Student: The target is a DUF433 domain-containing protein from a Verrucomicrobiota bacterium: MQVVEPITHIRRDERGVAWIDDSNTKVIEVAMDHVAYGWNAQEIHAAHPHLSLGAIHAALSYYHDHKVQLDEQMERQLENYRKLRAEAPGQLKRESLEKRLGAK

The starting binder is an antibody Fv: VH: QVQLVQSGAEMKKPGSSVKVSCKASGGSFDKSIIDWVRQAPGQGLEWMGGIAVRYGIAKYAEKFQGRLTITADRATNTAYMELSSLRFEDTAIYYCARNNPEFPLIPLMEYWGQGTLVTVSS VL: DIVMTQSPLSLPVTPGEPASISCRSNQSLVLVIGLSRLNWYLQRPGQSPQVLIYFASEREPGVPDRFSGSGSGTDFTLKISRVEAEDVGVYYCMQSGETPYTFGPGTKVDIK

Co-folded model of the target and the binder:
Amino acid sequence: MQVVEPITHIRRDERGVAWIDDSNTKVIEVAMDHVAYGWNAQEIHAAHPHLSLGAIHAALSYYHDHKVQLDEQMERQLENYRKLRAEAPGQLKRESLEKRLGAK
Amino acid sequence: QVQLVQSGAEMKKPGSSVKVSCKASGGSFDKSIIDWVRQAPGQGLEWMGGIAVRYGIAKYAEKFQGRLTITADRATNTAYMELSSLRFEDTAIYYCARNNPEFPLIPLMEYWGQGTLVTVSS
Amino acid sequence: DIVMTQSPLSLPVTPGEPASISCRSNQSLVLVIGLSRLNWYLQRPGQSPQVLIYFASEREPGVPDRFSGSGSGTDFTLKISRVEAEDVGVYYCMQSGETPYTFGPGTKVDIK
Repeated sequence: MQVVEPITHIRRDERGVAWIDDSNTKVIEVAMDHVAYGWNAQEIHAAHPHLSLGAIHAALSYYHDHKVQLDEQMERQLENYRKLRAEAPGQLKRESLEKRLGAK
Repeated sequence: QVQLVQSGAEMKKPGSSVKVSCKASGGSFDKSIIDWVRQAPGQGLEWMGGIAVRYGIAKYAEKFQGRLTITADRATNTAYMELSSLRFEDTAIYYCARNNPEFPLIPLMEYWGQGTLVTVSS
Repeated sequence: DIVMTQSPLSLPVTPGEPASISCRSNQSLVLVIGLSRLNWYLQRPGQSPQVLIYFASEREPGVPDRFSGSGSGTDFTLKISRVEAEDVGVYYCMQSGETPYTFGPGTKVDIK
């Protein structure tokens, strides 16, 4: 009988949000670096030296295993951005974007 | 309001180096990706490389690896490209281009500088 | 490297008539949430390129609605519903899905 090993480094909070270790970094933030910039794990590690390579690979593995859900979250962020750009044609203001996207 | 202003035209000899500056205004420079694109006379556009300013991570097209260096100075909101071992074929207009720094998933090379003509001749 | 092609390479037009430019990649550009990382740029004579369309079909703010983009994956089209004199220039498609980012060869749009 084989036992399925759980992915280490990934924890879900009570809302179901996936976090990396005890860091203040969500899986979706690492996924966005990968998707938006085309970064591999080593490049993400250079940008986030507080995360181990093992943690970054776990986050990317989690992203691919939950791709539909996480892509939907990214799509919602993009749709909000499109709406903000349409409301302020020709120019985007940082303050307006931060307010509408709940800038954290 | 996002603006990119580049340094002026350069006349260079083969084998020398050129450093082109790209000063950014509007939006957060730290969140920017700055790309460098060149256009030889009568030719199309060629991506050379880019830098993610916040992290200081630069990527280069393989053909420029070893002689292109892209850097950013956050104190002056200025990105630089330096191309060494210049050849006649490097004669081109060099552009910097920037994403919208507030949203990393929006299009790259959304805003463009005015271009810098670099002429390599003996 | 992803190879981008465009057709036609030269497009003489009469003002007021429609124009259509094709762009094709040798690999799928669908990378983010089902969207293609394909941009269209216009470079007017003596000017820097300016973005018209991103994500294949999203019009940049301030770009007239006579410009529209369509397509997904490997086949993309830019249409101008009624060409105006100010639309003269070279149109490039560009992929930003993977480095090196690559441009199509350009389509020169000029008045007949």

What is the site like?

Tutor: It is mostly helical. Target M32, V35, A36 and Y37 offer a largely nonpolar surface before a loop at G38 and W39. Another stretch mixes acidic D71 and E75 with M74, L78 and Y81, followed by basic R82, R85 and K93. Numbering is sequential along each chain. All structures and outcomes here are unverified predictions from a structural model.

Student: What does heavy-chain F103Y+P107D do to affinity?

Tutor: It is predicted to reduce it. These replacements add a hydroxyl and a negative charge to CDR-H3. Neither the start nor the mutant has a reliable pose, so contacts cannot explain the drop. The start remains the current lead.

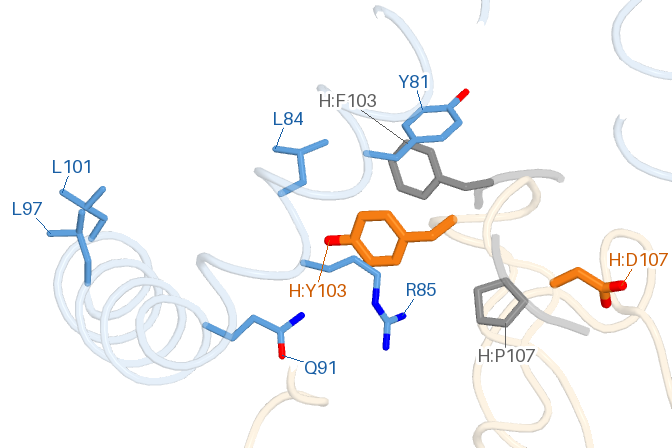
Heavy-chain F103Y+P107D near target Y81, R85 and L97, with old side chains gray, new ones orange and target residues blue. Throughout, dashed lines are the polar contacts of just the one model drawn; the description keeps to bonds found in a majority of the models.

Student: Does heavy-chain I57L+N100V favour binding or disfavour it?

Tutor: Neither, the prediction suggests. One replacement reshapes a nonpolar side chain in CDR-H2, and the other removes an amide from CDR-H3. The pose stays uncertain, and neither is kept.

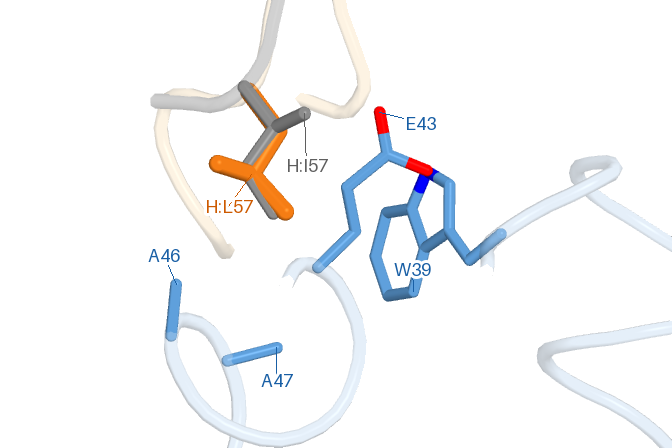
Heavy-chain I57L with target W39, E43, A46 and A47.

Student: How would you classify heavy-chain P104F+P107L?

Tutor: As affinity-enhancing in the model. A definite pose appears, with heavy-chain F104 against target M32 and A36, and heavy-chain L107 against A36 and Y37. Covering that patch with larger nonpolar side chains plausibly helps, though the credit cannot be divided. This becomes the current lead.

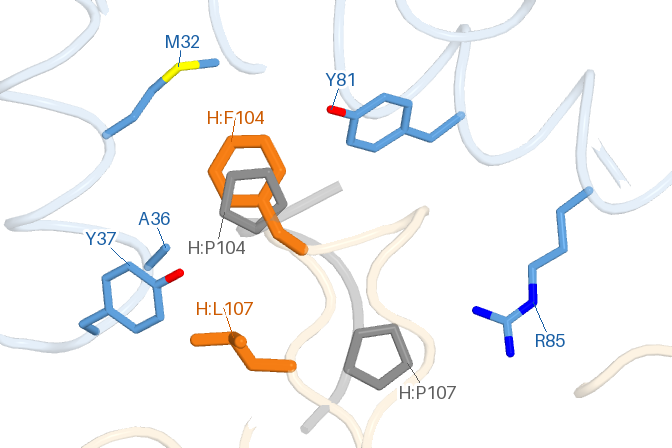
Heavy-chain P104F+P107L with target M32, A36 and Y37.

Student: Describe the change from heavy-chain E110Q + light-chain L35F.

Tutor: Predicted affinity falls sharply. Heavy-chain E110, in CDR-H3, forms a salt bridge with target R85, while light-chain L35, in CDR-L1, grazes target L78 and R82. The mutant has no dependable pose. Losing the charge may be responsible, but so may the bulkier ring.

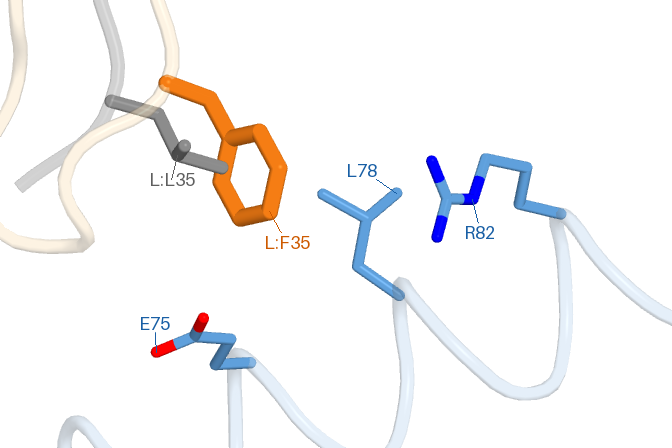
Light-chain L35F with target E75, L78 and R82.

Student: What does heavy-chain F103Y+E110I do to affinity?

Tutor: It greatly reduces predicted affinity. In the current lead, heavy-chain F103 rests against target Y81 and R85; the mutant cannot be placed reliably. Isoleucine cannot reproduce the salt bridge to R85, although the tyrosine's hydroxyl could also contribute.

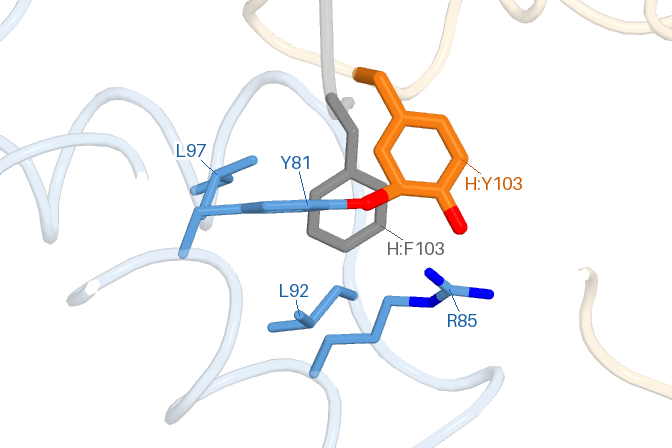
Heavy-chain F103Y with target Y81, R85, L92 and L97.

Student: Does heavy-chain E110W alone favour binding?

Tutor: It disfavours it in the model. The salt bridge to target R85 goes, and the pose again becomes uncertain. This isolates the position and suggests that an acid suits this basic part of the target. The current lead keeps its glutamate.

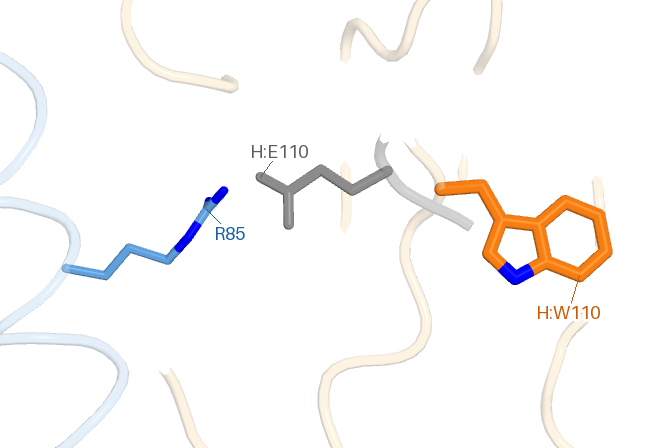
Heavy-chain E110W with target R85.

Student: Is light-chain T99Y enhancing, reducing or neutral?

Tutor: Affinity-enhancing, by prediction. The threonine in CDR-L3 makes no lasting contact, whereas tyrosine reaches target Y37 and G38. The pose shifts: heavy-chain A52 meets Y37, light-chain Y54 hydrogen-bonds to target R85, and light-chain L35 replaces light-chain E58 against target R82. The longer reach probably helps, and this becomes the current lead.

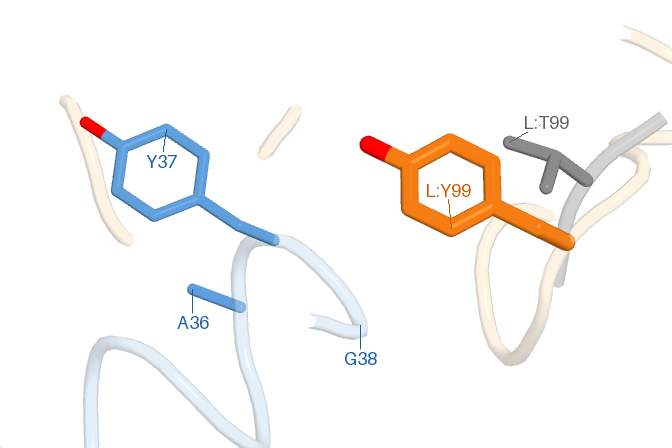
Light-chain T99Y with target A36, Y37 and G38.

Student: How does affinity change with heavy-chain F104P + light-chain V32L?

Tutor: Predicted affinity rises. Heavy-chain F104 by now only brushes target Y81, and the restored proline sits against M32 and Y37. In CDR-L1, light-chain V32 touches just target D71, while leucine also reaches V35, M74 and E75.

The pose moves, sacrificing some CDR-H2 contacts but bringing heavy-chain L107 onto target Y37 and light-chain L31 onto V35. Either replacement could drive the gain, and both are carried forward.

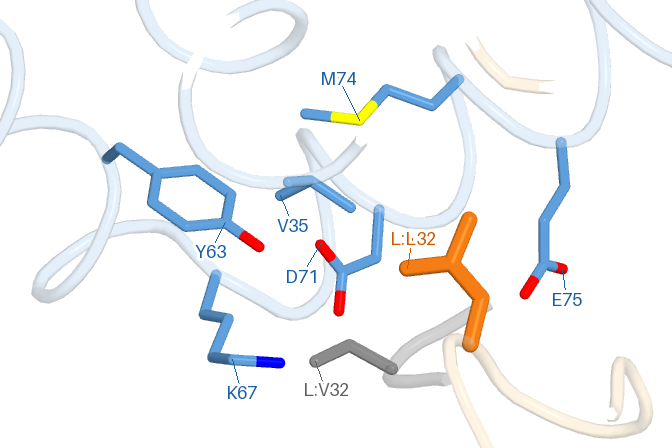
Light-chain V32L with target V35, D71, M74 and E75.

Student: What does light-chain Y99S do?

Tutor: It reduces modelled affinity. The tyrosine now hydrogen-bonds to the backbone of target Y37, while serine makes no stable contact. Both carry a hydroxyl, so the ring's reach seems to matter. Tyrosine stays.

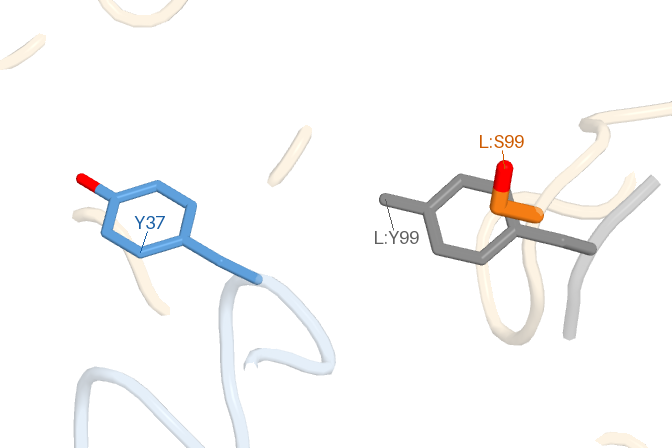
Light-chain Y99S with target Y37.

Student: Does heavy-chain I57K+P104V favour binding or disfavour it?

Tutor: It is predicted to disfavour it. Heavy-chain I57 lies against target W39, E43 and A46; lysine gains a salt bridge to E43 but leaves the others. Heavy-chain V104 keeps proline's partners and adds target A36. Lost nonpolar packing or a more flexible CDR-H3 might outweigh those gains, and neither replacement is kept.

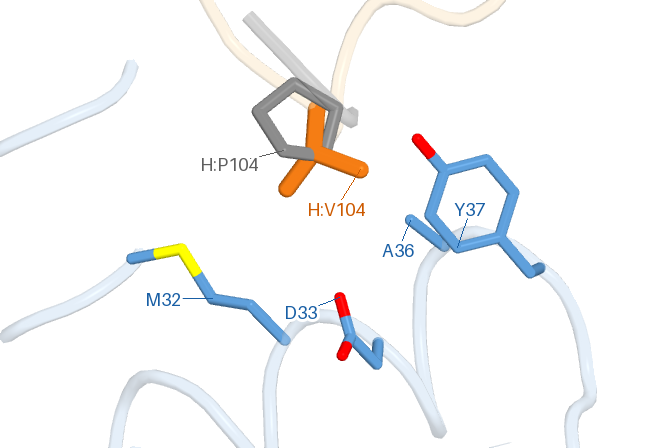
Heavy-chain P104V with target M32, A36 and Y37.

Student: Classify heavy-chain F103L.

Tutor: Affinity-reducing, as computed. Phenylalanine spans target Q77, L78 and Y81, but leucine retains only Y81. The pose shifts, CDR-L1 loses contacts with target E75 and L78, and heavy-chain E102 approaches the like-charged target E98. The broad ring appears to fit this helix face better, and it stays.

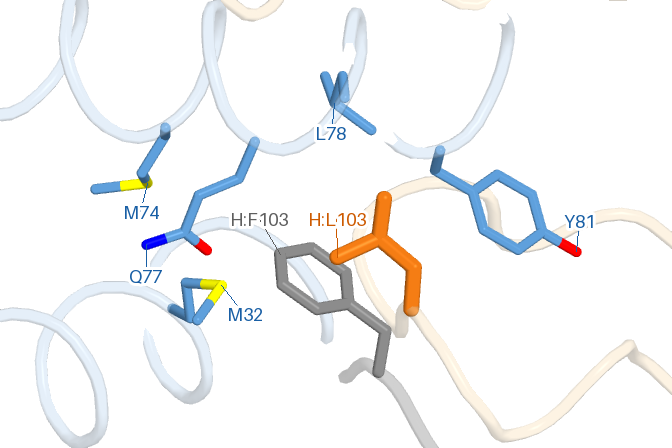
Heavy-chain F103L with target Q77, L78 and Y81.

Student: Describe the effect of heavy-chain L107Y.

Tutor: Predicted affinity falls steeply. Leucine nestles against target Y37, whereas tyrosine only skims A36. In the altered pose, heavy-chain P104, L105 and I106 lose target Y37, M32 and Y81 respectively. The larger, more polar side chain seems to unseat its neighbours in the loop.

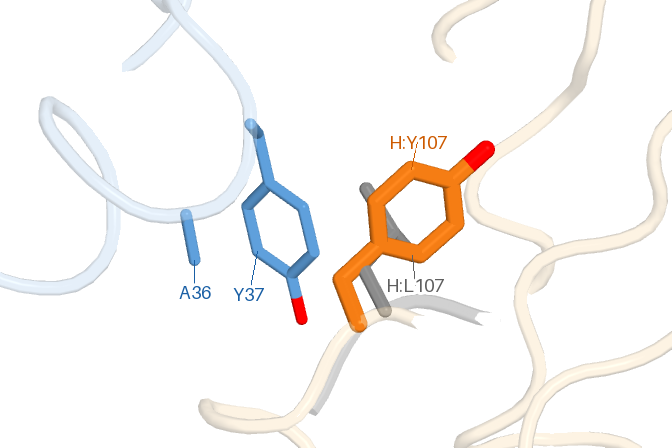
Heavy-chain L107Y with target A36 and Y37.

Student: What does heavy-chain L107I+E110Q do to affinity?

Tutor: It reduces it greatly in the model. The packing against target Y37 and the salt bridge to R85 give way to an uncertain pose. That fits the earlier losses of this glutamate, though isoleucine's branching near the backbone may also hurt.

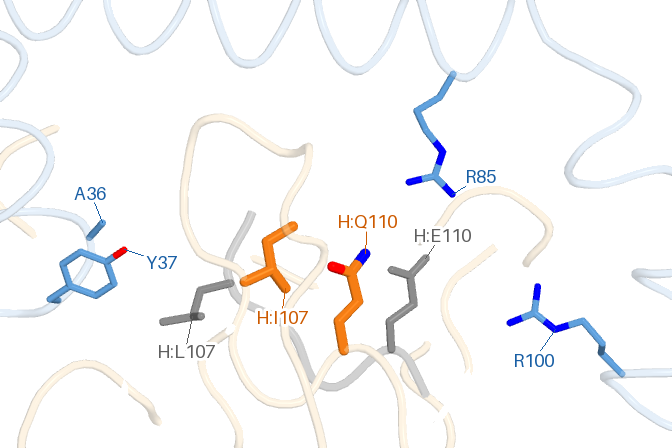
Heavy-chain L107I+E110Q with target A36, Y37, R85 and R100.

Student: Does heavy-chain L107F + light-chain L31E favour binding?

Tutor: The prediction is that it disfavours it. Phenylalanine keeps target Y37 and adds A36, but the glutamate in CDR-L1 gives up leucine's contact with target V35. As the pose shifts, heavy-chain P104 and I106 lose target Y37 and Y81. Either extra bulk or a charge beside a nonpolar patch could be the cause. The current lead stands.

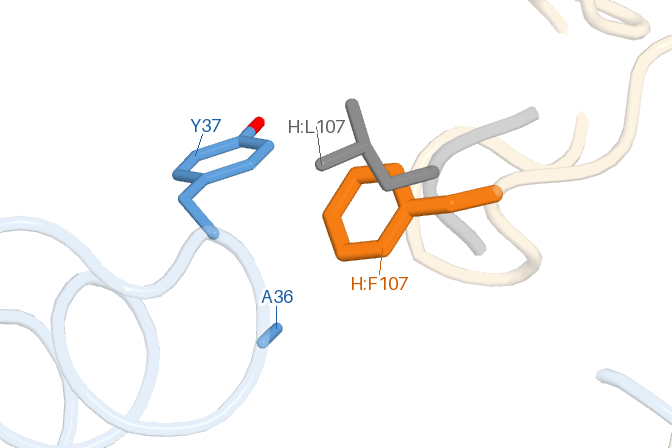
Heavy-chain L107F with target A36 and Y37.

Student: How would you classify heavy-chain N100Y + light-chain L32W?

Tutor: As affinity-reducing in the model. Heavy-chain N100 has no regular partner, and tyrosine hardly reaches target Y81. Tryptophan keeps target V35, M74 and E75 but loses D71. The pose changes, breaking hydrogen bonds from the light-chain I33 backbone to E75 and from light-chain Y54 to target R85. Perhaps the rings are too large, and neither is retained.

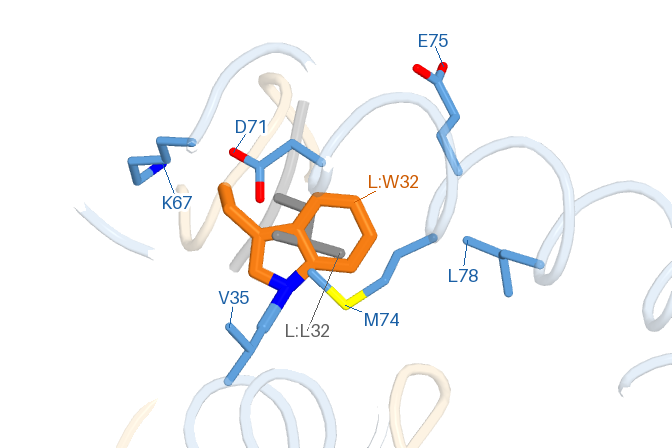
Light-chain L32W with target V35, D71, M74 and E75.

Student: Describe the change from heavy-chain L108Y + light-chain F55P.

Tutor: Predicted affinity rises substantially. Heavy-chain L108, in CDR-H3, has no persistent contact, while tyrosine hydrogen-bonds to target K93. In CDR-L2, proline gives up phenylalanine's packing against target L78.

Elsewhere, light-chain I33 settles against target E75, and the light-chain G34 backbone bonds to R82. Some contacts go, including the salt bridge from heavy-chain E110 to target R85, but that glutamate pairs with K93 in this mutant. The new polar contacts may explain the gain, though neither replacement is tested alone. This becomes the current lead.

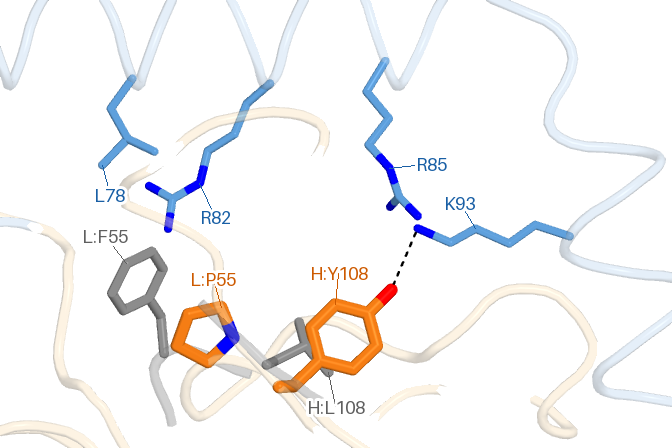
Heavy-chain L108Y + light-chain F55P with target L78, R82, R85 and K93.

Student: What does light-chain G34N do to affinity?

Tutor: It leaves predicted affinity about the same. Asparagine preserves this CDR-L1 backbone bond to target R82 and adds hydrogen bonding to E75, while light-chain I33 loses its packing there. The new bonds may merely repay that loss and the cost of displacing water. Glycine stays.

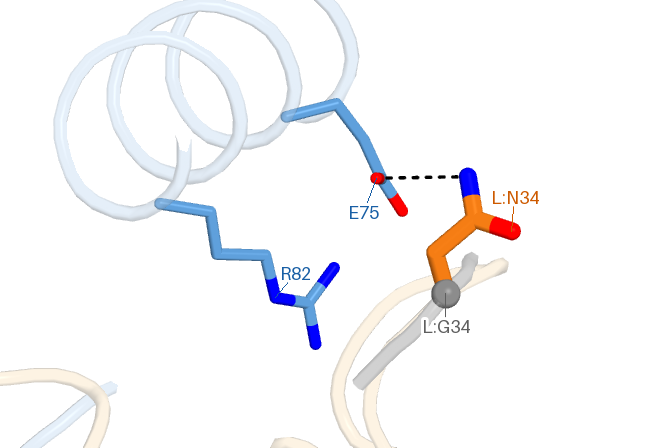
Light-chain G34N with target E75 and R82.

Student: Does heavy-chain P104S+Y108E favour binding or disfavour it?

Tutor: It strongly disfavours it in the model. Serine keeps target Y37 but loses M32, and glutamate trades the hydrogen bond to K93 for a salt bridge to R85. The pose shifts and further salt bridges form, while light-chain Y54 loses its bond to R85. Added charge pairs apparently cannot make up for the disturbed fit.

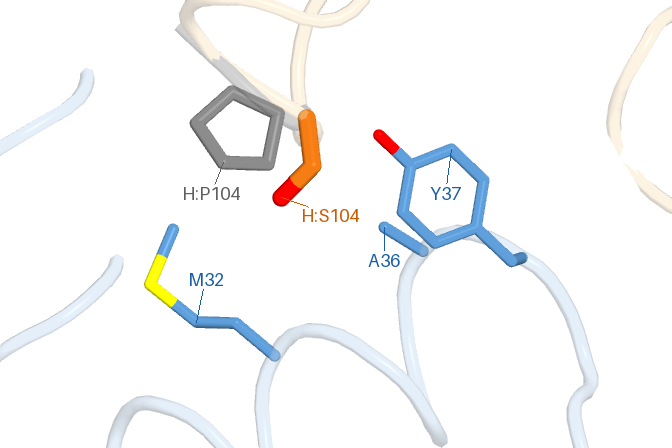
Heavy-chain P104S with target M32, A36 and Y37.

Student: Which design comes out best overall?

Tutor: The one carrying heavy-chain P107L+L108Y and light-chain V32L+F55P+T99Y. Its interface is confidently modelled, and it is predicted to bind far better than the start: VH: QVQLVQSGAEMKKPGSSVKVSCKASGGSFDKSIIDWVRQAPGQGLEWMGGIAVRYGIAKYAEKFQGRLTITADRATNTAYMELSSLRFEDTAIYYCARNNPEFPLILYMEYWGQGTLVTVSS VL: DIVMTQSPLSLPVTPGEPASISCRSNQSLVLLIGLSRLNWYLQRPGQSPQVLIYPASEREPGVPDRFSGSGSGTDFTLKISRVEAEDVGVYYCMQSGEYPYTFGPGTKVDIK

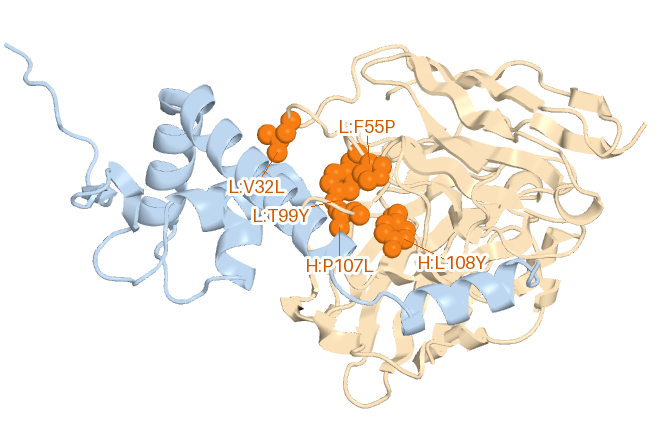
The whole final complex, with the target pale blue, the binder pale orange and side chains that differ from the start as orange spheres.

Student: What does this target want from a binder?

Tutor: The predictions favour a nonpolar CDR-H3 tip, with heavy-chain P104, L105 and L107 covering target M32, A36 and Y37, and heavy-chain F103 and I106 against L78 and Y81. Around it, they favour light-chain L32 beside target M74, a tyrosine at light-chain 99 to reach Y37, and nonpolar heavy-chain I57 beside target W39. The basic stretch appears to suit an acid at heavy-chain 110 and a hydrogen-bonding tyrosine at heavy-chain 108, the latter introduced together with light-chain P55.

They argue against shrinking heavy-chain F103 or light-chain Y99, putting an aromatic ring at heavy-chain 107, or removing the charge of heavy-chain E110. Paired replacements also suggest, less firmly, avoiding new charges at heavy-chain 57 and 108 or light-chain 31, even where a salt bridge can form.